Target, a Rieske (2Fe-2S) protein from Actinomycetota, or possibly one domain of it: MTWHDAGAVSQLESEGRVVTRVAGREIGVVRGPDGELHGIRNRCPHHGGPLCFGTVRERLVGNPGRYEPSGRLVLHCPWHGWEFDLASGVCVDEPTMRAAVYAVRIEDGRVFVDA

Starting binder, a nanobody of 126 residues: QVQLQESGGGLVQAGGSLTLSCAVSGLTYRIILMGWFRQAPGKEREFVAAITSNGAFTYYTDSVKGRFTISRDNAKNTVFLQMNSLKPEDTAVYYCAALTVSRDENGFYRVSLTYWGQGTQVTVSS

The site on the target ran from a helical stretch at Leu12 to Glu15, across strands carrying Val19, Glu26, Arg31 and Thr55 to Glu58, to loops bearing Pro33, Phe53 and Trp79. Numbering is sequential along each chain, not by an antibody scheme, and every substitution was in the binder. All structures and binding changes were computed, not measured in the lab.

## Design 1

We began with p.Leu33Met + p.Phe108Tyr + p.Arg110Ser. In CDR1, Leu33 rested on the target's Phe53. In CDR3, Phe108 lay against the target's Pro33, Val56, Arg57, Glu58 and Leu73, while Arg110 grazed Thr55 to Arg57.

The calculation favored this set, and it became the best design so far. Met33 and Tyr108 kept their predecessors' partners. Binder Tyr109 gained a backbone hydrogen bond with target Val56, although contacts with target Arg17 and the Pro33 backbone were lost. Removing a positive charge near target Arg57 may have helped.

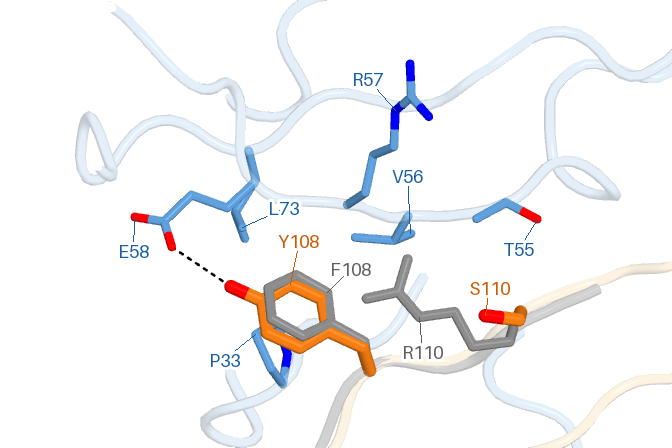
Substitutions p.Phe108Tyr + p.Arg110Ser beside target Pro33, Thr55 to Glu58 and Leu73, with old side chains gray, new ones orange and target residues blue. Here and below, any dashes link polar atoms that lie close in one sampled model; the text follows the consensus of the predictions, so the two can differ.

## Design 2

Next came p.Ile32Leu + p.Phe57Leu + p.Tyr109Phe. Ile32 touched the target's Glu15 and Phe53, and Phe57, in CDR2, covered its Val19, Thr20, Arg21 and Glu26. Tyr109 hydrogen-bonded to target Arg31 and the backbones of Leu12, Glu13 and Val56.

The combination was predicted to weaken binding and was dropped. Leu32 reached target Arg17, but Leu57 lost Thr20 and Arg21, and Phe109 made none of those hydrogen bonds. The missing hydroxyl and the smaller side chain at 57 were both plausible causes.

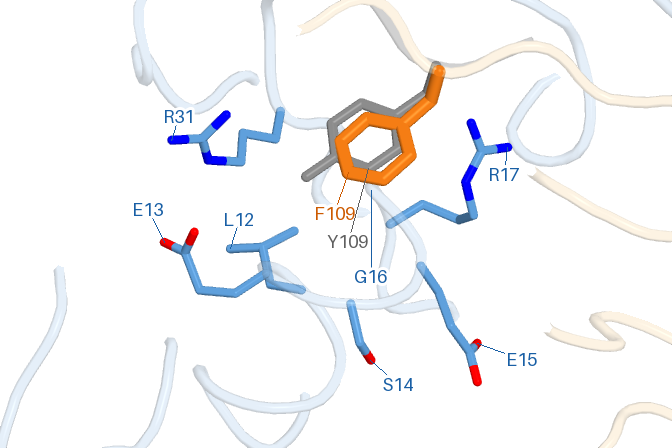
Substitution p.Tyr109Phe beside target Leu12 to Arg17 and Arg31.

## Design 3

In p.Tyr29Ser + p.Ile32Leu + p.Val111Thr, Tyr29 had no lasting target contact, Ile32 met the target's Glu15 and Phe53, and Val111 sat on its Gly54, with a backbone hydrogen bond to Thr55.

This was a predicted gain, giving a new best design so far. Leu32 added target Arg17, while Thr111 touched Phe53 and added hydrogen bonds to the Phe53 and Thr55 backbones. Threonine has valine's shape plus a hydroxyl, which probably suited this exposed backbone.

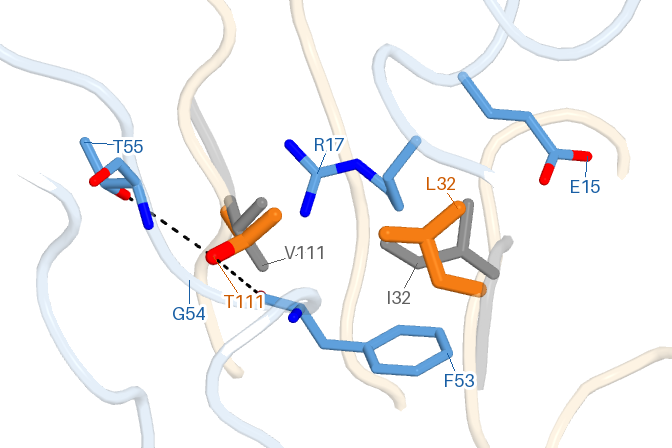
Substitutions p.Val111Thr + p.Ile32Leu with target Glu15, Arg17 and Phe53 to Thr55.

## Design 4

Then came p.Tyr59Leu + p.Tyr108Asn + p.Ser110Arg. Tyr59, in CDR2, hydrogen-bonded to the target's Glu26 and Asn42 and leaned on Pro50. Tyr108 covered the target patch around Pro33 and Leu73 and hydrogen-bonded to Glu58, while Ser110 brushed Thr55.

The design was predicted to bind far more weakly and was discarded. The binder shifted, Leu59 kept only target Pro50, and neither Asn108 nor Arg110 held a contact. Losing two anchoring rings and their hydrogen bonds likely loosened the pose.

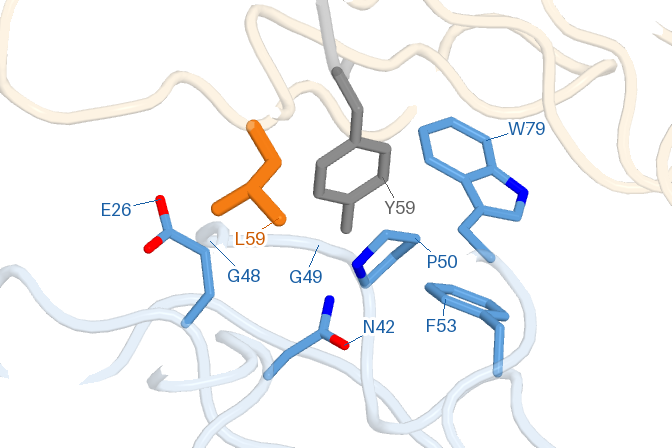
Substitution p.Tyr59Leu near target Glu26, Asn42, Pro50, Phe53 and Trp79.

## Design 5

With p.Ala56Val + p.Ser102Thr + p.Asn106Ser, Ala56 had skimmed the target's Arg21, Asn106 had skimmed its Pro33, and Ser102 had no regular partner.

Predicted binding was essentially unchanged, so none was kept. The new residues were just as peripheral, which probably explained the indifference.

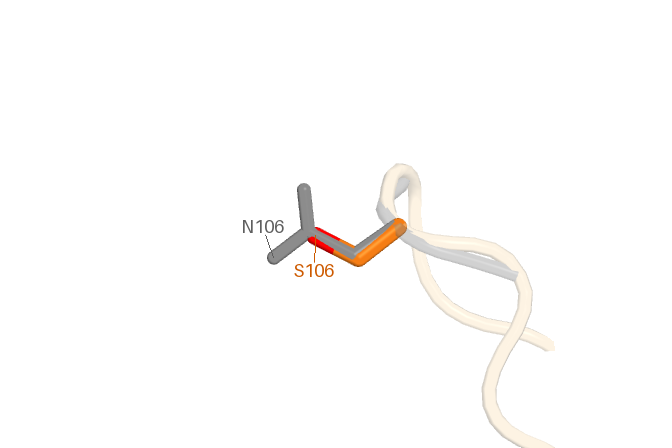
Substitution p.Asn106Ser, with no target residue near enough to draw.

## Design 6

The next set was p.Phe57Tyr + p.Tyr108Leu + p.Thr111Val. Phe57 lay over the target's Val19 to Arg21 and Glu26, Tyr108 over its Pro33 patch, and Thr111 bonded to its Phe53 and Thr55 backbones.

The calculation strongly disfavored the set, which was rejected. No reliable pose emerged, so new contacts could not be read. Valine at 111 had been compatible with docking before, casting more suspicion on the two aromatic positions.

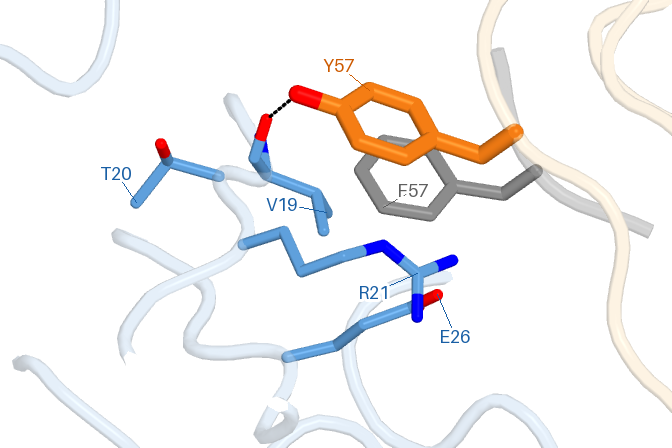
Substitution p.Phe57Tyr with target Val19, Thr20, Arg21 and Glu26.

## Design 7

In p.Met34Val + p.Ala56Val + p.Asn106Ser, Met34 had no stable hold on the target, while Ala56 and Asn106 only grazed its Arg21 and Pro33, respectively.

Predicted binding held level, and the best design so far stood. Val34 made no contact either, and the other two remained marginal, apparently too remote to matter.

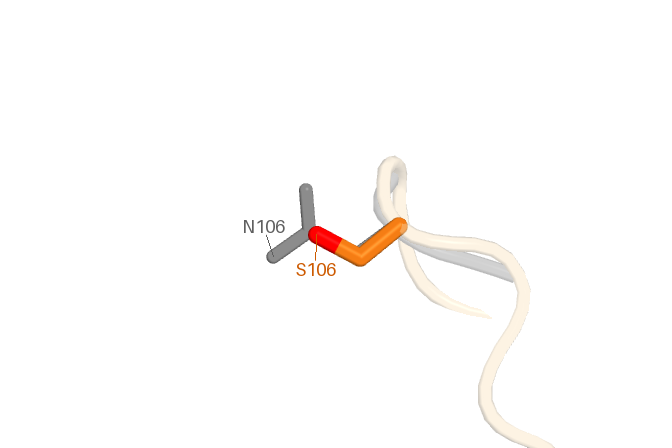
Substitution p.Asn106Ser, with no target residue in drawing range.

## Design 8

We turned to p.Arg30Gly + p.Ser102Thr + p.Asn106Ser. At this stage neither Arg30, in CDR1, nor Ser102 consistently touched the target, and Asn106 brushed its Pro33.

The calculation was indifferent, and nothing was carried forward. Gly30 and Thr102 made no lasting contact and Ser106 still brushed target Pro33, suggesting that the long arginine was dispensable.

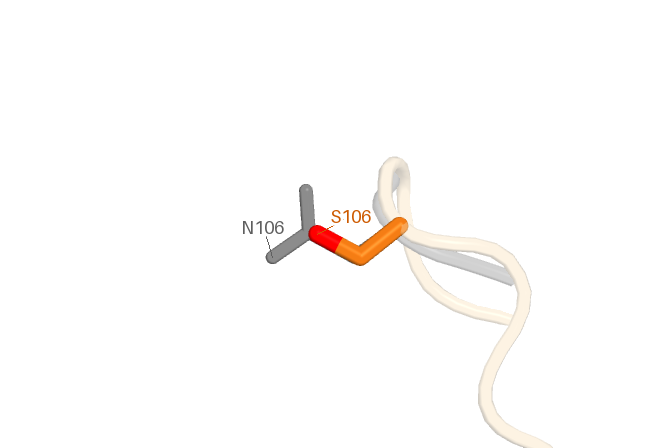
Substitution p.Asn106Ser, shown without target residues because none lay close enough.

## Design 9

All of p.Arg103Tyr + p.Gly107Thr + p.Tyr108Phe fell in CDR3. Arg103 sat near the target's like-charged Arg31, Gly107 skimmed its Gly32 and Pro33, and Tyr108 covered the Pro33 patch.

A large predicted loss ruled this design out. The binder moved: Tyr103 settled on target Glu13 and Ser14, Thr107 had no partner, and Phe108 left its patch. Binder Arg30 gained a salt bridge to target Glu15, but Tyr109 lost target Glu13. Phenylalanine had fitted at 108 originally, so the loop may have needed glycine's flexibility at 107, or Tyr103 may have pulled it aside.

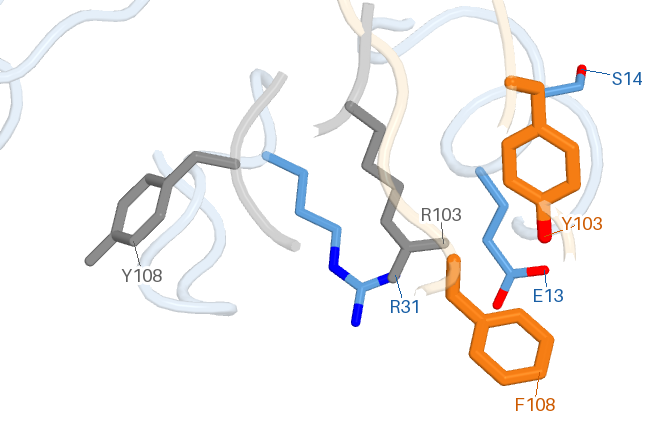
Substitutions p.Tyr108Phe + p.Arg103Tyr near target Glu13, Ser14 and Arg31, with the old binder laid onto the new pose.

## Design 10

In p.Ala56Val + p.Ser102Thr + p.Ser112Lys, Ala56 lightly touched the target's Arg21, and neither CDR3 serine had a steady partner.

There was no appreciable predicted change, and the set was left behind. Val56 stayed marginal, and Thr102 and Lys112 stayed clear of the target, so the added charge presumably went unfelt.

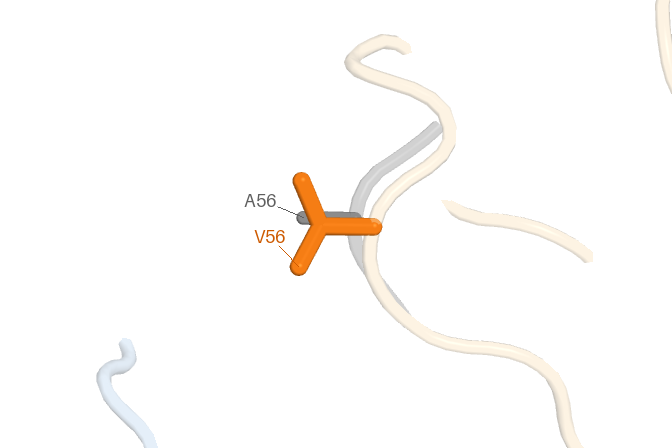
Substitution p.Ala56Val, with no target residue close enough to show.

## Design 11

Next was p.Phe57Trp + p.Tyr108Phe + p.Ser110Pro. Phe57 covered the target strand around Val19, Tyr108 occupied the target's Pro33 patch, and Ser110 grazed its Thr55.

These were predicted to weaken binding sharply and were dropped. The model found no trustworthy pose. Tryptophan may have been too bulky, or proline may have distorted the backbone between binder residues 109 and 111, both hydrogen-bonded to the target.

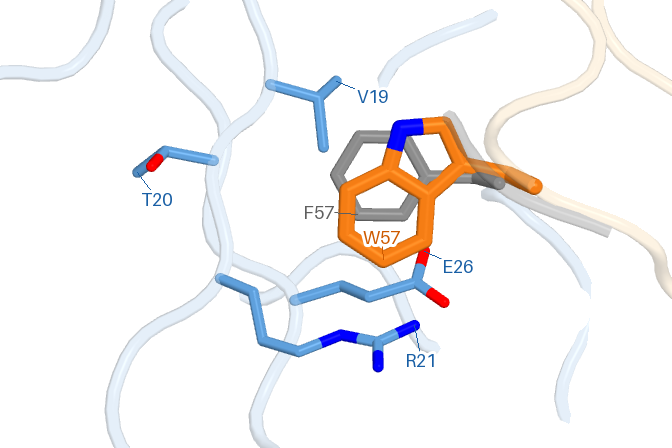
Substitution p.Phe57Trp beside target Val19 to Arg21 and Glu26.

## Design 12

The set p.Arg30Gly + p.Met34Val + p.Leu113Tyr changed two CDR1 residues and one in CDR3, none in steady contact with the target.

It was predicted to bind more tightly and became the best design so far. The replacements made no steady contact either, so contacts did not explain the gain. The first two had each appeared in a neutral design, hinting at Tyr113 or at the combination, perhaps acting through loop shape.

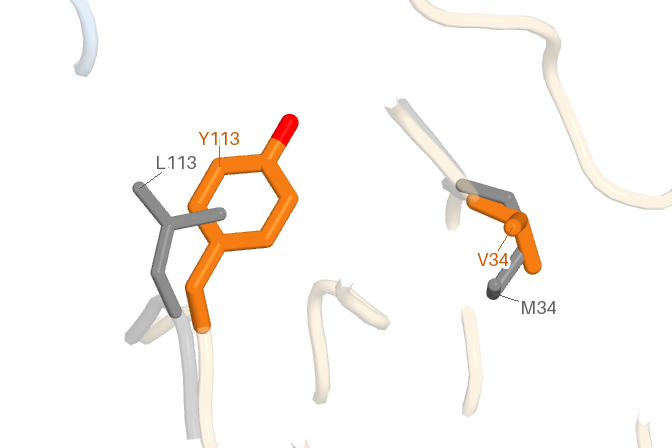
Substitutions p.Leu113Tyr + p.Met34Val, with no target residue near enough to appear.

## Design 13

In p.Leu32Asn + p.Thr52Asn + p.Gly107Leu, Leu32 and the CDR2 residue Thr52 both pressed on the target's Phe53, with Leu32 also touching Glu15 and Arg17. Gly107 skimmed target Gly32 and Pro33.

The predicted loss was large, and the set was discarded. No dependable pose was found. Two polar amides probably made poor partners for the target's aromatic ring, and leucine may have crowded the CDR3 loop.

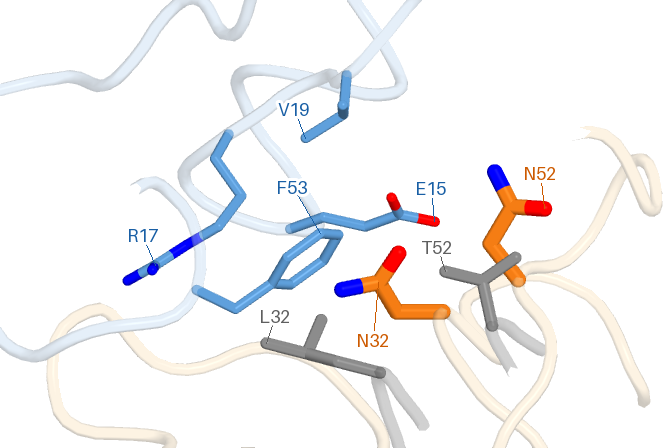
Substitutions p.Leu32Asn + p.Thr52Asn with target Glu15, Arg17, Val19 and Phe53.

## Design 14

Then came p.Phe57Leu + p.Arg103Trp + p.Tyr109Lys. Phe57 spanned the target's Val19 to Arg21 and Glu26, and Arg103 neighbored its Arg31. Tyr109 nestled among target Glu13, Glu15, Gly16 and Arg31, bonding to Arg31 and the Glu13 backbone.

The calculation heavily disfavored this design, and it was not kept. Leu57 again lost target Thr20 and Arg21, and Trp103 found no partner. Lys109 bonded to the target's Ser14 backbone but lost Glu13 and Arg31, and binder Thr111 stopped packing on target Phe53 and Gly54. A flexible, charged chain was likely a poor replacement for the tyrosine ring.

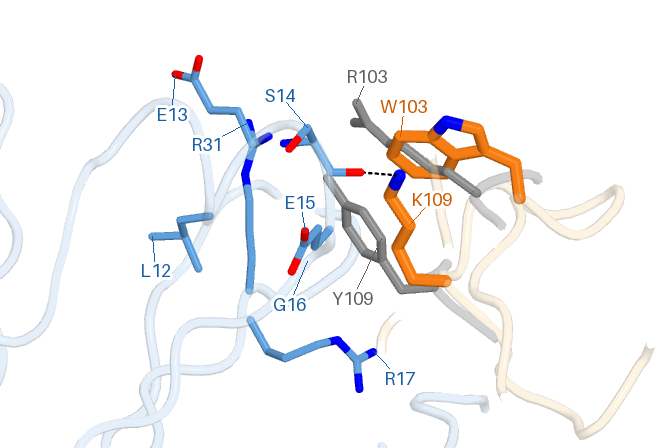
Substitutions p.Tyr109Lys + p.Arg103Trp near target Leu12 to Arg17 and Arg31.

## Design 15

With p.Leu32Asn + p.Phe57Tyr + p.Thr111Ser, Leu32 had bridged the target's Glu15, Arg17 and Phe53, Phe57 had covered its Val19 strand, and Thr111 had rested on its Phe53 and Gly54.

Predicted binding was much weaker, so the best design so far remained. Asn32 kept only target Phe53, and Tyr57 lost Thr20. Ser111 hydrogen-bonded to the target backbone but no longer packed there, suggesting that threonine's methyl mattered alongside its hydroxyl.

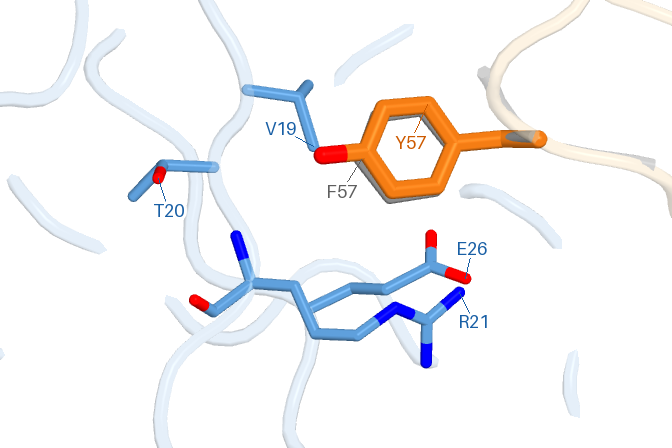
Substitution p.Phe57Tyr against target Val19, Thr20, Arg21 and Glu26.

## Design 16

In p.Val101Glu + p.Gly107Val + p.Tyr108Asn, all in CDR3, Val101 touched the target's Glu15, Gly107 grazed its Gly32 and Pro33, and Tyr108 covered the Pro33 patch.

This gave a steep predicted loss and was rejected. No convincing pose remained. Glu101 may have repelled target Glu15, valine may have strained the loop, and asparagine was probably too small and polar for the patch.

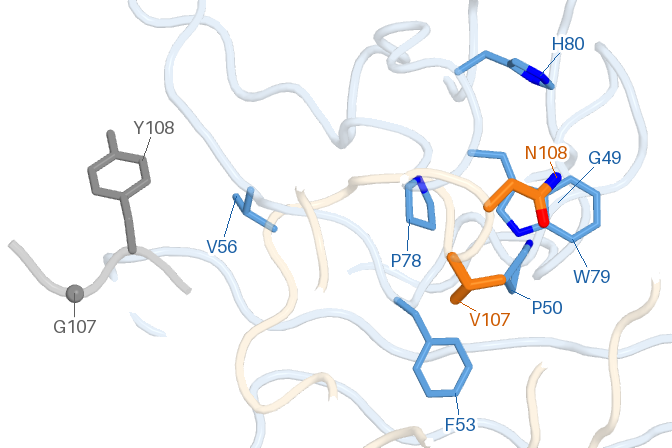
Substitutions p.Tyr108Asn + p.Gly107Val, with the variant laid onto the earlier pose and target Pro50, Phe53, Val56 and Trp79 among the residues drawn.

## Design 17

In p.Leu32Ile + p.Tyr59Trp + p.Tyr109Ile, Leu32 touched the target's Glu15, Arg17 and Phe53. Tyr59 hydrogen-bonded to its Glu26 and Asn42, and Tyr109 to its Arg31 and Glu13 backbone.

The set was predicted to weaken binding greatly and was dropped. Ile32 lost target Arg17. Trp59 kept the Glu26 bond and reached Phe53 and Trp79, but lost Asn42. Ile109 retained only target Gly16 and the backbone bond to Val56. Extra packing at 59 apparently could not replace what the tyrosines had supplied.

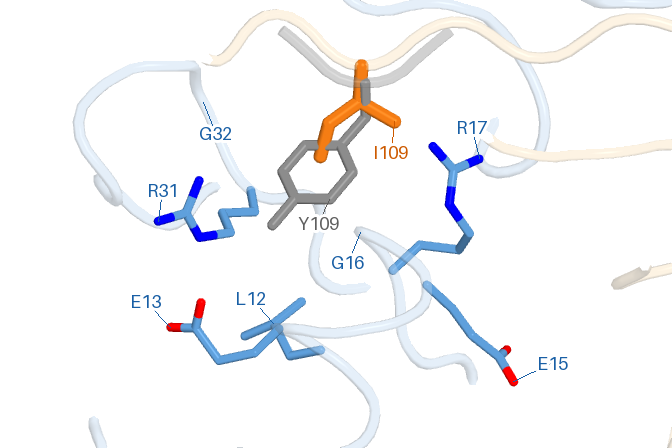
Substitution p.Tyr109Ile with target Leu12, Glu13, Glu15, Gly16 and Arg31.

Design 12, which retained the substitutions of designs 1 and 3, was the best overall, with a confidently modelled interface and a large predicted gain over the start.

Its sequence: QVQLQESGGGLVQAGGSLTLSCAVSGLTSGILMVGWFRQAPGKEREFVAAITSNGAFTYYTDSVKGRFTISRDNAKNTVFLQMNSLKPEDTAVYYCAALTVSRDENGYYSTSYTYWGQGTQVTVSS

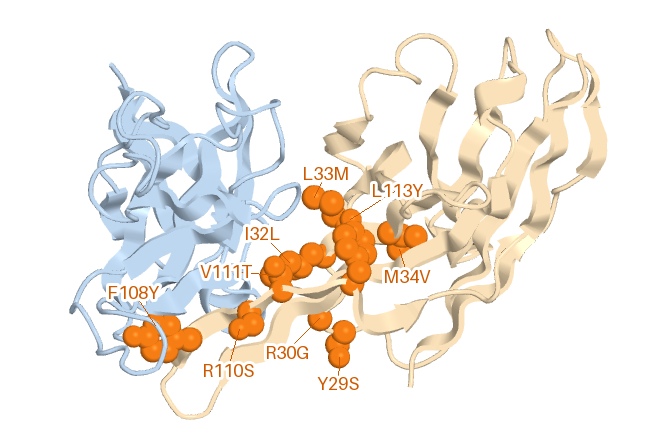
The final complex, with the target pale blue, the binder pale orange and side chains that differ from the start as orange spheres.

So what did this target want? Substitutions always came in groups, so each preference is an inference. The predictions favored four aromatic anchors on the binder: Phe57 over target Val19 to Arg21, Tyr59 bonding to target Glu26 and Asn42, tyrosine or phenylalanine at 108 on the target's Pro33 and Leu73 patch, and Tyr109 bonding to target Arg31 and the Glu13 backbone. Around target Phe53, they favored largely nonpolar packing from binder Leu32, Met33, Thr52 and Leu99, with Thr111 offering both a methyl and a hydroxyl. Binder Phe47 on target Trp79 and Val101 on target Glu15 completed the interface.

The calculation disfavored every design that replaced binder Phe57, Tyr59, Tyr109 or Gly107, removed the ring at 108, or put asparagine at 32. An acid facing target Glu15 and a proline at binder position 110 also looked best avoided. Aromatic replacements for binder Arg103 appeared only in predicted losses, despite removing a like-charge pairing, whereas binder positions 56, 102, 106 and 112 tolerated the changes tried without a predicted benefit.